An asparagine in a helix lay at the centre of this site on a tyrosyl-tRNA synthetase from Catellicoccus marimammalium, and both chains of the starting antibody Fv touched it. All structures and binding effects here were computed, not observed.

Target, possibly a single domain: MFKGEVEKLSKEEIDDVFAHEDHVSISNSLVNIVDLLVNTGIEPSKRQAREDIENGAIYINGRRNTDVNSVINPNDNYDGEYLIIRKGKKKYYIAKIIK

Starting Fv: VH: QVQLQESGAELVRPGASVKLSCKASGYTFTIFYMNWVKQRPGQGLEWIGNINFDDGDTNYNQKFKDKATLTVDKSSNTAYIQLSSPTSEDSAVYYCTRPSLGSAYWGQGTTLTVSA VL: DIQLTQSPALMSASPGEKVTMTCSASSSASPHYWYQQKPRSSPKPWIYLDPPGHSGVPARFSGSGSGTSYSLTISSMEAEDAATYYCQQLDDLPLTFGGGTKLELK

Modelled complex:
């Protein structure tokens, strides 16, 4: 359905398209990128998460993250309402931020 | 609210294959890993494996590789664990569980009794 | 496989006492995921050394640690805290739990 284009949608377009799509709810607290991926169930272990990050397969809000020590601020985009995670080319995960 | 509803208690004879289920509700779990955990009476927790609902990618604890088979039915939002050739050592509570940031969802557990 | 060793396996505490239990990993793992389990109940997520968020856990519980050694502390024991506590690591497959610390009310 979406192939790299979800990150280009406005917040309003995300609201419209994903009103009933799969998502996970997360807090608005800072979180290490490895913990984010494992504790949401996106990755099966921290080792696999580190490998995928280092291999350049992980995008946060459309930006590639290759540093396993990255700290993600959920409030940085979409007025702090959404965090968009992409794994590879086709797997999108939408996190709704709970403040 | 997200719930993991596991199937009811089972009493089986040794060798009679059994399949336990875990139905997710609240949100669809079509793209995340679901985990299975075993707890024998009076004992600790053992991780059996996990499976991704979207593509069926499965990881097993080597201890359970020849005992357990994990599958998913994406259309019914249900994960399954099948136990082959059960023995008394397989008598336990089986949990399905999924992480959530800052917490986790756990099913209520299914008690399996393998009676000699 | 990463082994998690919890100590002590069994302990008791009177109301008001400070309780500390430990979890150490055999190799590069951070076993900072803690669960509380009471009889006939599923384990409940209890302490994560993650962002401040609420799992509904009383403030008297805290987790700490570094390297491969982690602890769960109850600043002042209450009767409802009697349970078995498990640590878990998610660093590498197979995922593993500690053997548990059973905390009894004295």
């Amino acid at each position: 359905m979406f192939k790299g284009e979800v990150e280009k949608l406005s917040k309003e377009e995300i609201d419209d398209v994903f009103a009933h799509e799969d998502h996970v709810s997360i807090s608005n607290s800072l979180v290490n990128i490895v913990d984010l991926l494992v504790n949401t169930g996106i990755e099966p272990s921290k080792r696999q998460a580190r490998e995928d990050i280092e291999n350049g397969a992980i995008y946060i809000n459309g930006r590639r993250n290759t540093d396993v020590n990255s700290v993600i601020n959920p409030n940085d985009n979409y007025d702090g309402e959404y965090l968009i995670i992409r794994k590879g080319k086709k797997k999108y995960y939408i996190a709704k931020i709970i403040k | 609210q997200v719930q993991l509803q596991e199937s009811g208690a089972e009493l089986v004879r040794p060798g009679a294959s059994v399949k336990l289920s875990c139905k997710a509700s609240g949100y669809t779990f079509t793209i995340f890993y679901m985990n299975w955990v075993k707890q024998r009476p009076g004992q600790g927790l053992e991780w059996i494996g996990n499976i991704n609902f979207d593509d069926g990618d499965t990881n097993y604890n080597q201890k359970f590789k020849d005992k357990a088979t994990l599958t998913v039915d994406k259309s019914s939002n249900t994960a399954y664990i099948q136990l082959s050739s059960p023995t008394s050592e397989d008598s336990a509570v089986y949990y399905c569980t999924r992480p959530s940031l800052g917490s986790a969802y756990w099913g209520q557990g299914t008690t399996l009794t393998v009676s000699a | 496989d990463i082994q998690l060793t919890q100590s002590p396996a069994l302990m008791s505490a009177s109301p008001g006492e400070k309780v500390t239990m430990t979890c150490s990993a055999s190799s590069s793992a951070s076993p900072h995921y803690w669960y509380q389990q009471k009889p006939r109940s599923s384990p409940k997520p209890w302490i994560y050394l993650d962002p401040p968020g609420h799992s509904g856990v009383p403030a008297r519980f805290s987790g700490s640690g570094s390297g491969t050694s982690y602890s769960l502390t109850i600043s002042s024991m209450e009767a409802e805290d009697a349970a078995t506590y498990y640590c878990q690591q998610l660093d590498d497959l197979p995922l593993t739990f500690g053997g548990g610390t059973k905390l009894e009310l004295k």

Numbering is sequential along each chain. H: marks the heavy chain and L: the light chain, while target residues have no prefix. The asparagine was N39, and the starting Fv was the first lead.

## Design 1: L:P51 and L:L95

L:P51G/L:L95F replaced a proline grazing V31 and a leucine grazing P44 and S45. The modelled complex seemed far more loosely bound. No reliable pose emerged, so neither added flexibility nor added bulk could be singled out.

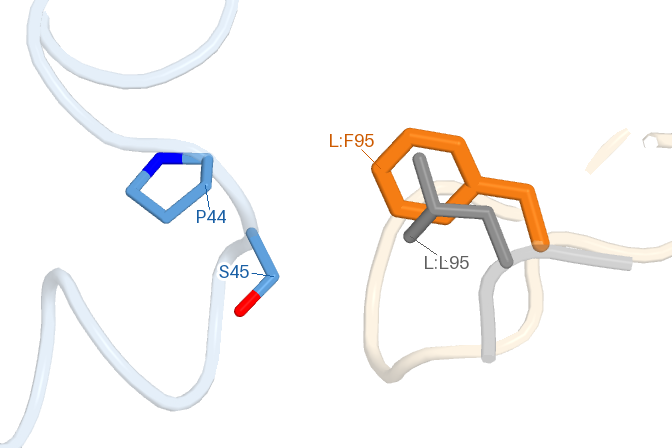
L:L95F near P44 and S45, with the old side chain gray, the new one orange and target residues blue. Throughout, dashed lines are the polar contacts of just the one model drawn; the discussion ignores those that don't recur across predictions.

## Design 2: H:I31 and L:P51

H:I31V/L:P51Y shortened a side chain lying against Y93 and enlarged the one near V31. The Fv was predicted to be a stronger binder and became the current lead. H:V31 kept Y93 and added D22, while L:Y51 rested on the target's V31. The ring plausibly covered hydrophobic surface that proline hardly reached, although either change could have contributed.

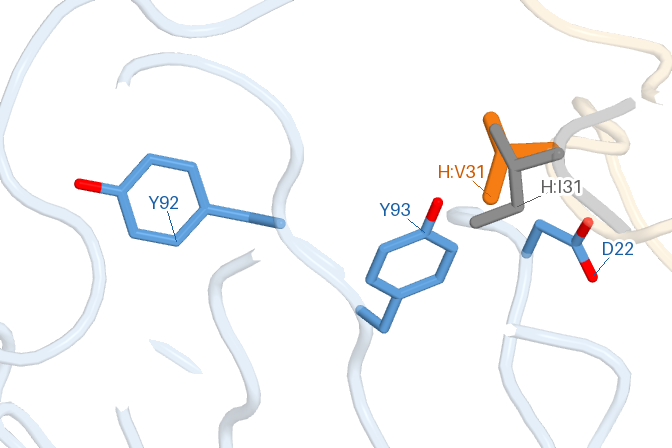
H:I31V with D22, Y92 and Y93.

## Design 3: H:F32 and H:Y33

H:F32L/H:Y33E removed neighbouring rings. H:F32 had touched V24, G41, I42 and Y93, while H:Y33 had covered I42 to P44 and shared a backbone hydrogen bond with G41. This Fv was expected to bind much less tightly. Leucine reached only T40 and G41, and glutamate merely brushed the target, suggesting that smaller or charged residues covered this largely nonpolar patch poorly.

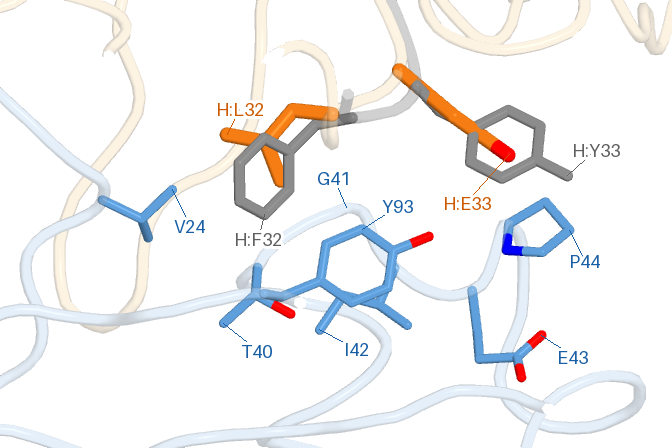
H:F32L/H:Y33E with V24, T40 to P44, and Y93.

## Design 4: H:N52 and L:D92

H:N52Q/L:D92M altered a marginal neighbour of Y93 and the salt-bridge partner of R47. Predicted affinity fell relative to the current lead. Glutamine hydrogen-bonded to Y93 and methionine still lay against R47, but the lost charge pairing may have outweighed the new bond.

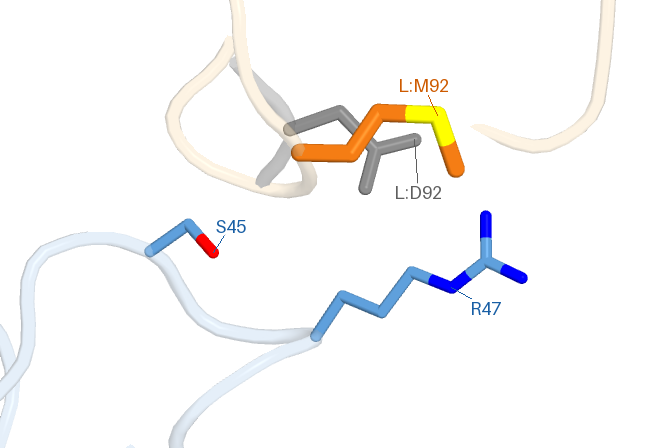
L:D92M with S45 and R47.

## Design 5: H:S100 and L:L95

H:S100G/L:L95H changed a serine whose backbone bonded to that of N39, and the leucine near P44. The calculation flagged a possible large loss of affinity. Histidine bonded to the P44 backbone, but the bond to N39 vanished and H:P99 left G41. CDR-H3 may have shifted, though either change could have been responsible.

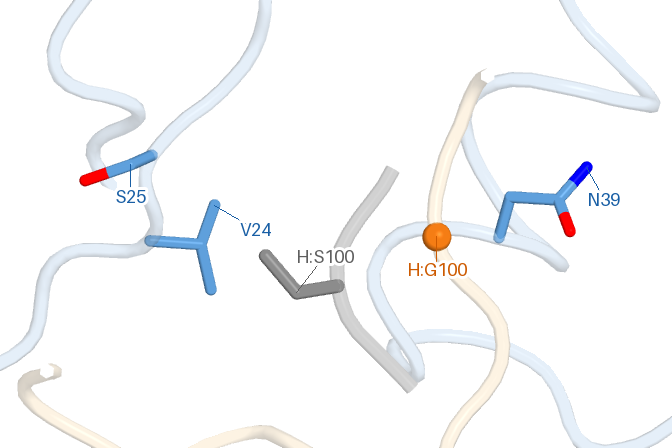
H:S100G with V24, S25 and N39.

## Design 6: L:D91 and L:L95

L:D91K/L:L95Y reversed the charge of a residue backbone-bonded to K46 and R47, and put a ring near P44. The pair was predicted to be a major setback, and the Fv could not be placed with confidence. Lysine may have been repelled by this basic stretch. Every ring tried at L:95 also fared badly, though never alone.

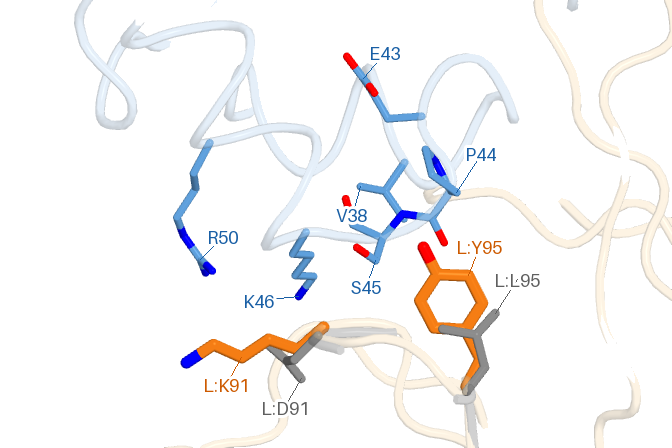
L:D91K/L:L95Y laid onto the current lead's pose, near P44, S45, K46 and R50.

## Design 7: H:L101, L:H32 and L:H54

In H:L101W/L:H32S/L:H54F, the leucine had touched I26, V31, L36 and N39, bonding to the N39 backbone. L:H32 had hydrogen-bonded to K46, and L:H54 had no lasting contact. The modelled complex seemed more tightly bound, making this the current lead.

Tryptophan lay across I26, V31, D35 and N39, and framework residue L:Y48 gained D35 and N39. Broader coverage here perhaps outweighed the lost bonds to N39 and K46, and that between H:Y33 and G41. L:S32 only skimmed K46, and L:F54 stayed clear.

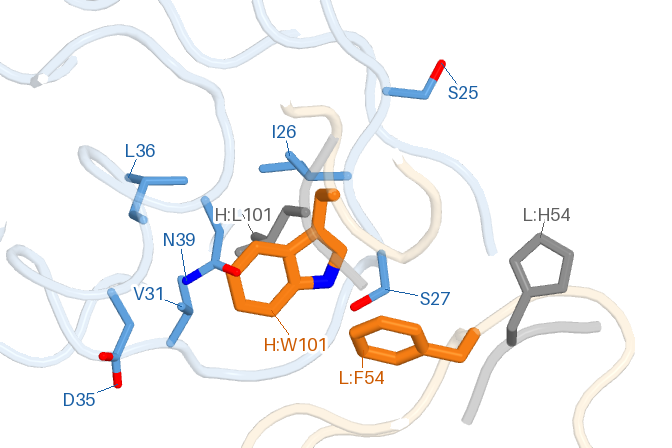
H:L101W/L:H54F with I26, V31, D35, L36 and N39.

## Design 8: H:W101 and L:A29

H:W101L/L:A29V took the tryptophan off I26, V31, D35 and N39 and enlarged a residue without steady contacts. The Fv was predicted to be a far weaker binder. Leucine restored the backbone bonds at N39 and G41, and valine remained away from the target. This pointed to the value of the broad indole ring, though an indirect effect of valine remained possible.

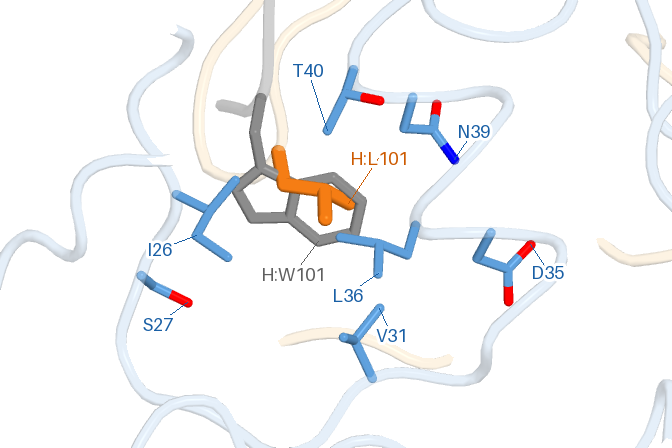
H:W101L with I26, V31, D35, L36 and N39.

## Design 9: H:Y27, L:S32 and L:D92

H:Y27F/L:S32V/L:D92S changed a ring against D22 and H23, a serine skimming K46, and the aspartate paired with R47. This Fv was expected to bind far less tightly. Phenylalanine only grazed D22, valine lost touch, and L:S92 offered R47 a neutral hydrogen bond. H:R98 also lost a salt bridge to D22, so weakened charge pairing was a plausible cause.

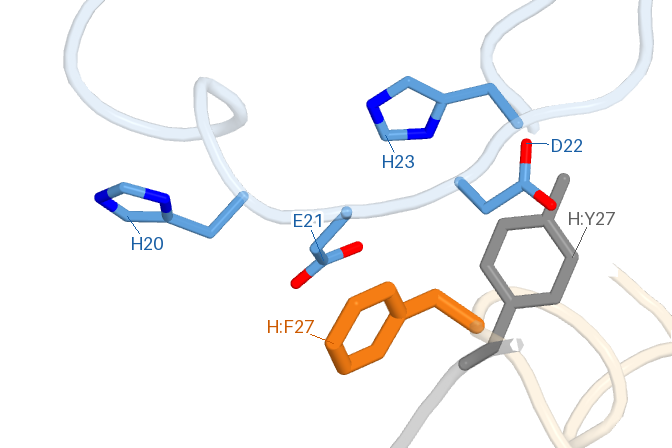
H:Y27F with H20 to H23.

## Design 10: H:T30 and L:S30

H:T30I/L:S30G removed a hydroxyl bonded to D22 and another lying near K46. Computed affinity dropped. Isoleucine hardly met D22, glycine made no stable contact, and L:Y48 lost a bond to K46. The carboxylate of D22 probably suited a small hydrogen-bond donor better than a hydrocarbon.

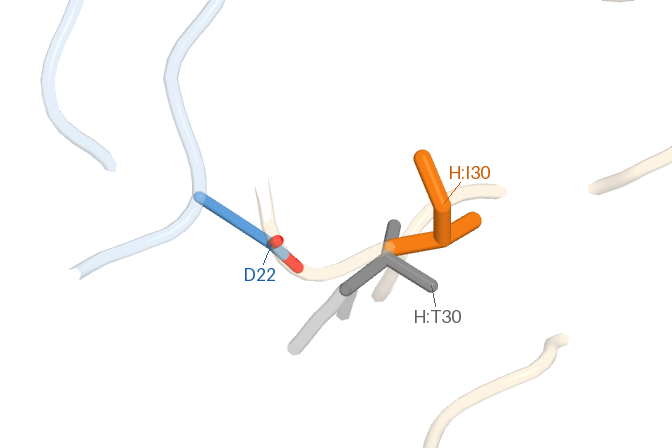
H:T30I with D22.

## Design 11: H:Y27 and H:S100

H:Y27F/H:S100G trimmed the ring against D22 and H23 and a serine that now only brushed N39. The calculation flagged a possible affinity gain, and this became the current lead. Phenylalanine lay against D22, while glycine lightly touched V24, S25, N39 and T40.

These contacts did not explain the gain. Both changes had appeared in poorly performing designs, so their companions or the surrounding sequence apparently mattered. Unlike in design 5, H:S100 had no bond to N39 left to lose.

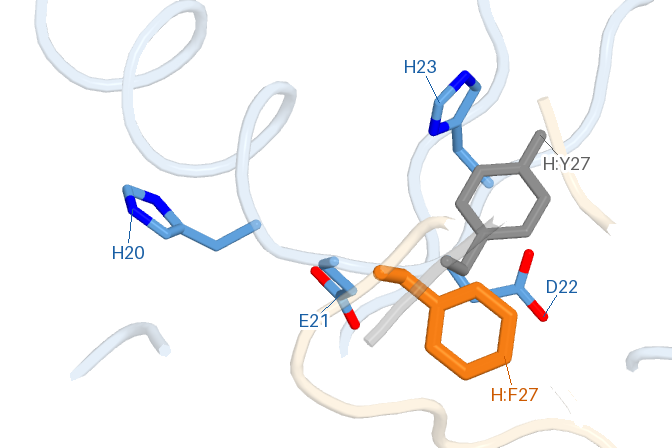
H:Y27F with H20, E21, D22 and H23.

## Design 12: H:F29, H:P99 and H:S103

In H:F29I/H:P99Y/H:S103D, phenylalanine had touched E21 and backbone-bonded to D22, proline had rested on G41, and serine had met V24 and the S25 backbone. The set was predicted to be a wash, and the current lead stood. Isoleucine and tyrosine made only glancing contacts, but aspartate bonded to both the backbone and side chain of S25, and H:G100 bonded to N39. Gains and losses may have cancelled.

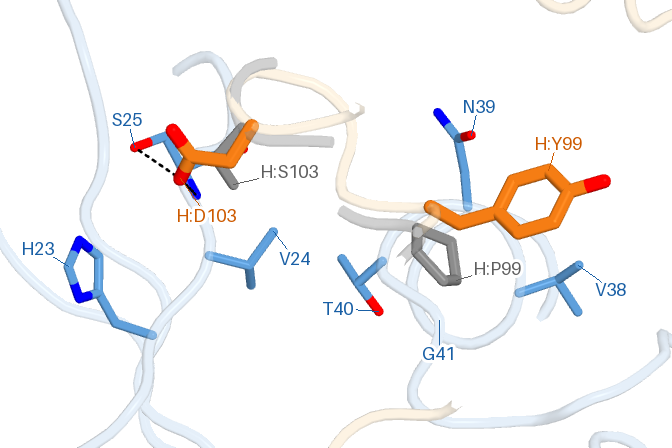
H:P99Y/H:S103D with V24, S25 and V38 to G41.

## Design 13: H:R98, H:P99 and H:W101

H:R98K/H:P99Y/H:W101G replaced the arginine bonded to D22 and the H23 backbone, the proline on G41, and the tryptophan now against V31, L36 and N39. The modelled complex seemed more loosely bound. Lysine only grazed T40, tyrosine met N39, and glycine kept just a backbone bond to N39. Losing the salt bridge and the indole's coverage probably mattered, and a positive charge alone had not retained D22.

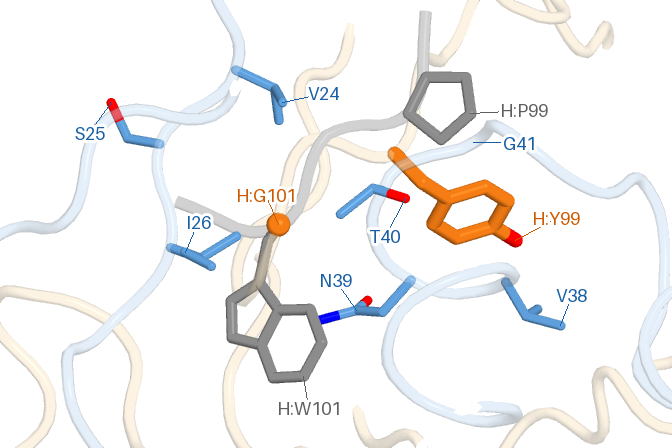
H:W101G/H:P99Y with I26, V38, N39, T40 and G41.

## Design 14: H:R98, L:D91 and L:L93

H:R98I/L:D91E/L:L93I altered the arginine at D22, the aspartate backbone-bonded to R47, and a leucine covering P44 and S45. The Fv was predicted to be a weaker binder. Glutamate kept the backbone bond and reached R50 for a salt bridge, but neither isoleucine held a contact, and H:F27 and H:F32 left D22. The new charge pair apparently could not repay these losses.

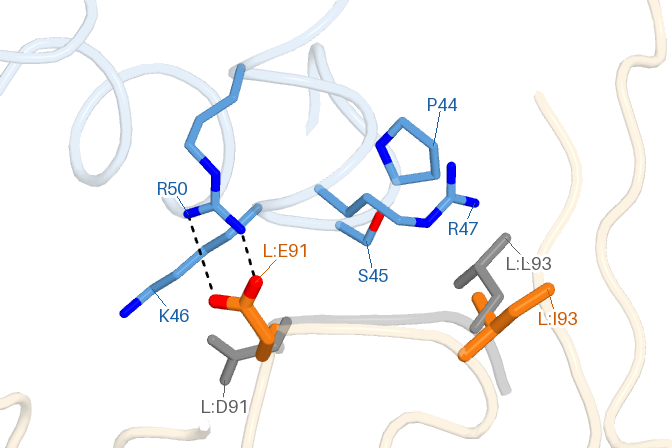
L:D91E/L:L93I with P44 to R47, and R50.

## Design 15: H:F29, H:F32 and L:Y51

In H:F29Y/H:F32Y/L:Y51L, H:F29 had met E21 and D22, and H:F32 had spanned D22 to V24 and Y93. L:Y51 had covered V31 and bonded to D35 and the N32 backbone. This Fv was expected to bind less tightly. The new tyrosines moved to F18 and G41, leucine moved to N39, and H:R98 lost D22. The added hydroxyls may have displaced CDR-H1, while leucine could not supply tyrosine's hydrogen bonds.

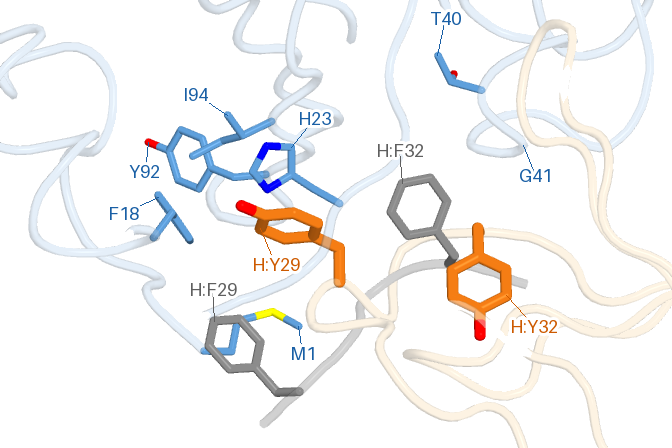
H:F32Y/H:F29Y with F18, H23, T40 and G41.

## Design 16: H:T30, H:G102 and L:S30

H:T30Y/H:G102T/L:S30T enlarged the threonine bonded to D22 and residues grazing S25 and K46. Predicted affinity fell. Tyrosine only brushed D22, neither new threonine held a contact, and H:R98 again lost its salt bridge. As in design 10, a replacement for H:T30 failed to bond to D22, perhaps here because its hydroxyl sat too far out.

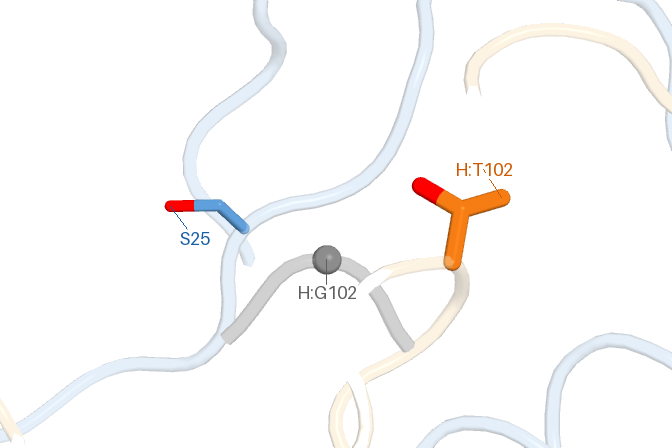
H:G102T with S25.

## What the site favoured

The best overall was design 11, predicted to bind far better than the start. It carried H:Y27F/H:I31V/H:S100G/H:L101W and L:H32S/L:P51Y/L:H54F.

Final Fv: VH: QVQLQESGAELVRPGASVKLSCKASGFTFTVFYMNWVKQRPGQGLEWIGNINFDDGDTNYNQKFKDKATLTVDKSSNTAYIQLSSPTSEDSAVYYCTRPGWGSAYWGQGTTLTVSA VL: DIQLTQSPALMSASPGEKVTMTCSASSSASPSYWYQQKPRSSPKPWIYLDYPGFSGVPARFSGSGSGTSYSLTISSMEAEDAATYYCQQLDDLPLTFGGGTKLELK

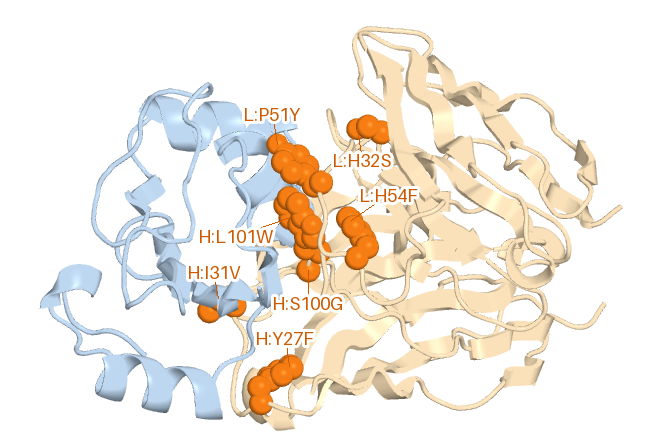
The final complex, with the target pale blue, the binder pale orange and changed side chains as orange spheres.

Although no change was tested alone, the predictions favoured aromatic coverage around V31, D35 and N39: tryptophan at H:101, with tyrosines at L:48 and L:51 donating hydrogen bonds to D35. D22 was best served by arginine at H:98 and threonine at H:30, with phenylalanines at H:29 and H:32 along the same loop. At the basic end, the models preferred aspartate at L:92 for R47, leucine at L:93 against P44 and S45, and CDR-L3 backbone bonds to K46 and R47. H:D55 paired with K91 but was never varied.

The predictions argued against shrinking H:W101, replacing H:R98 or H:T30, neutralising L:D92, or placing a positive charge at L:91 or a ring at L:95. New polar bonds generally did not compensate when established contacts were given up.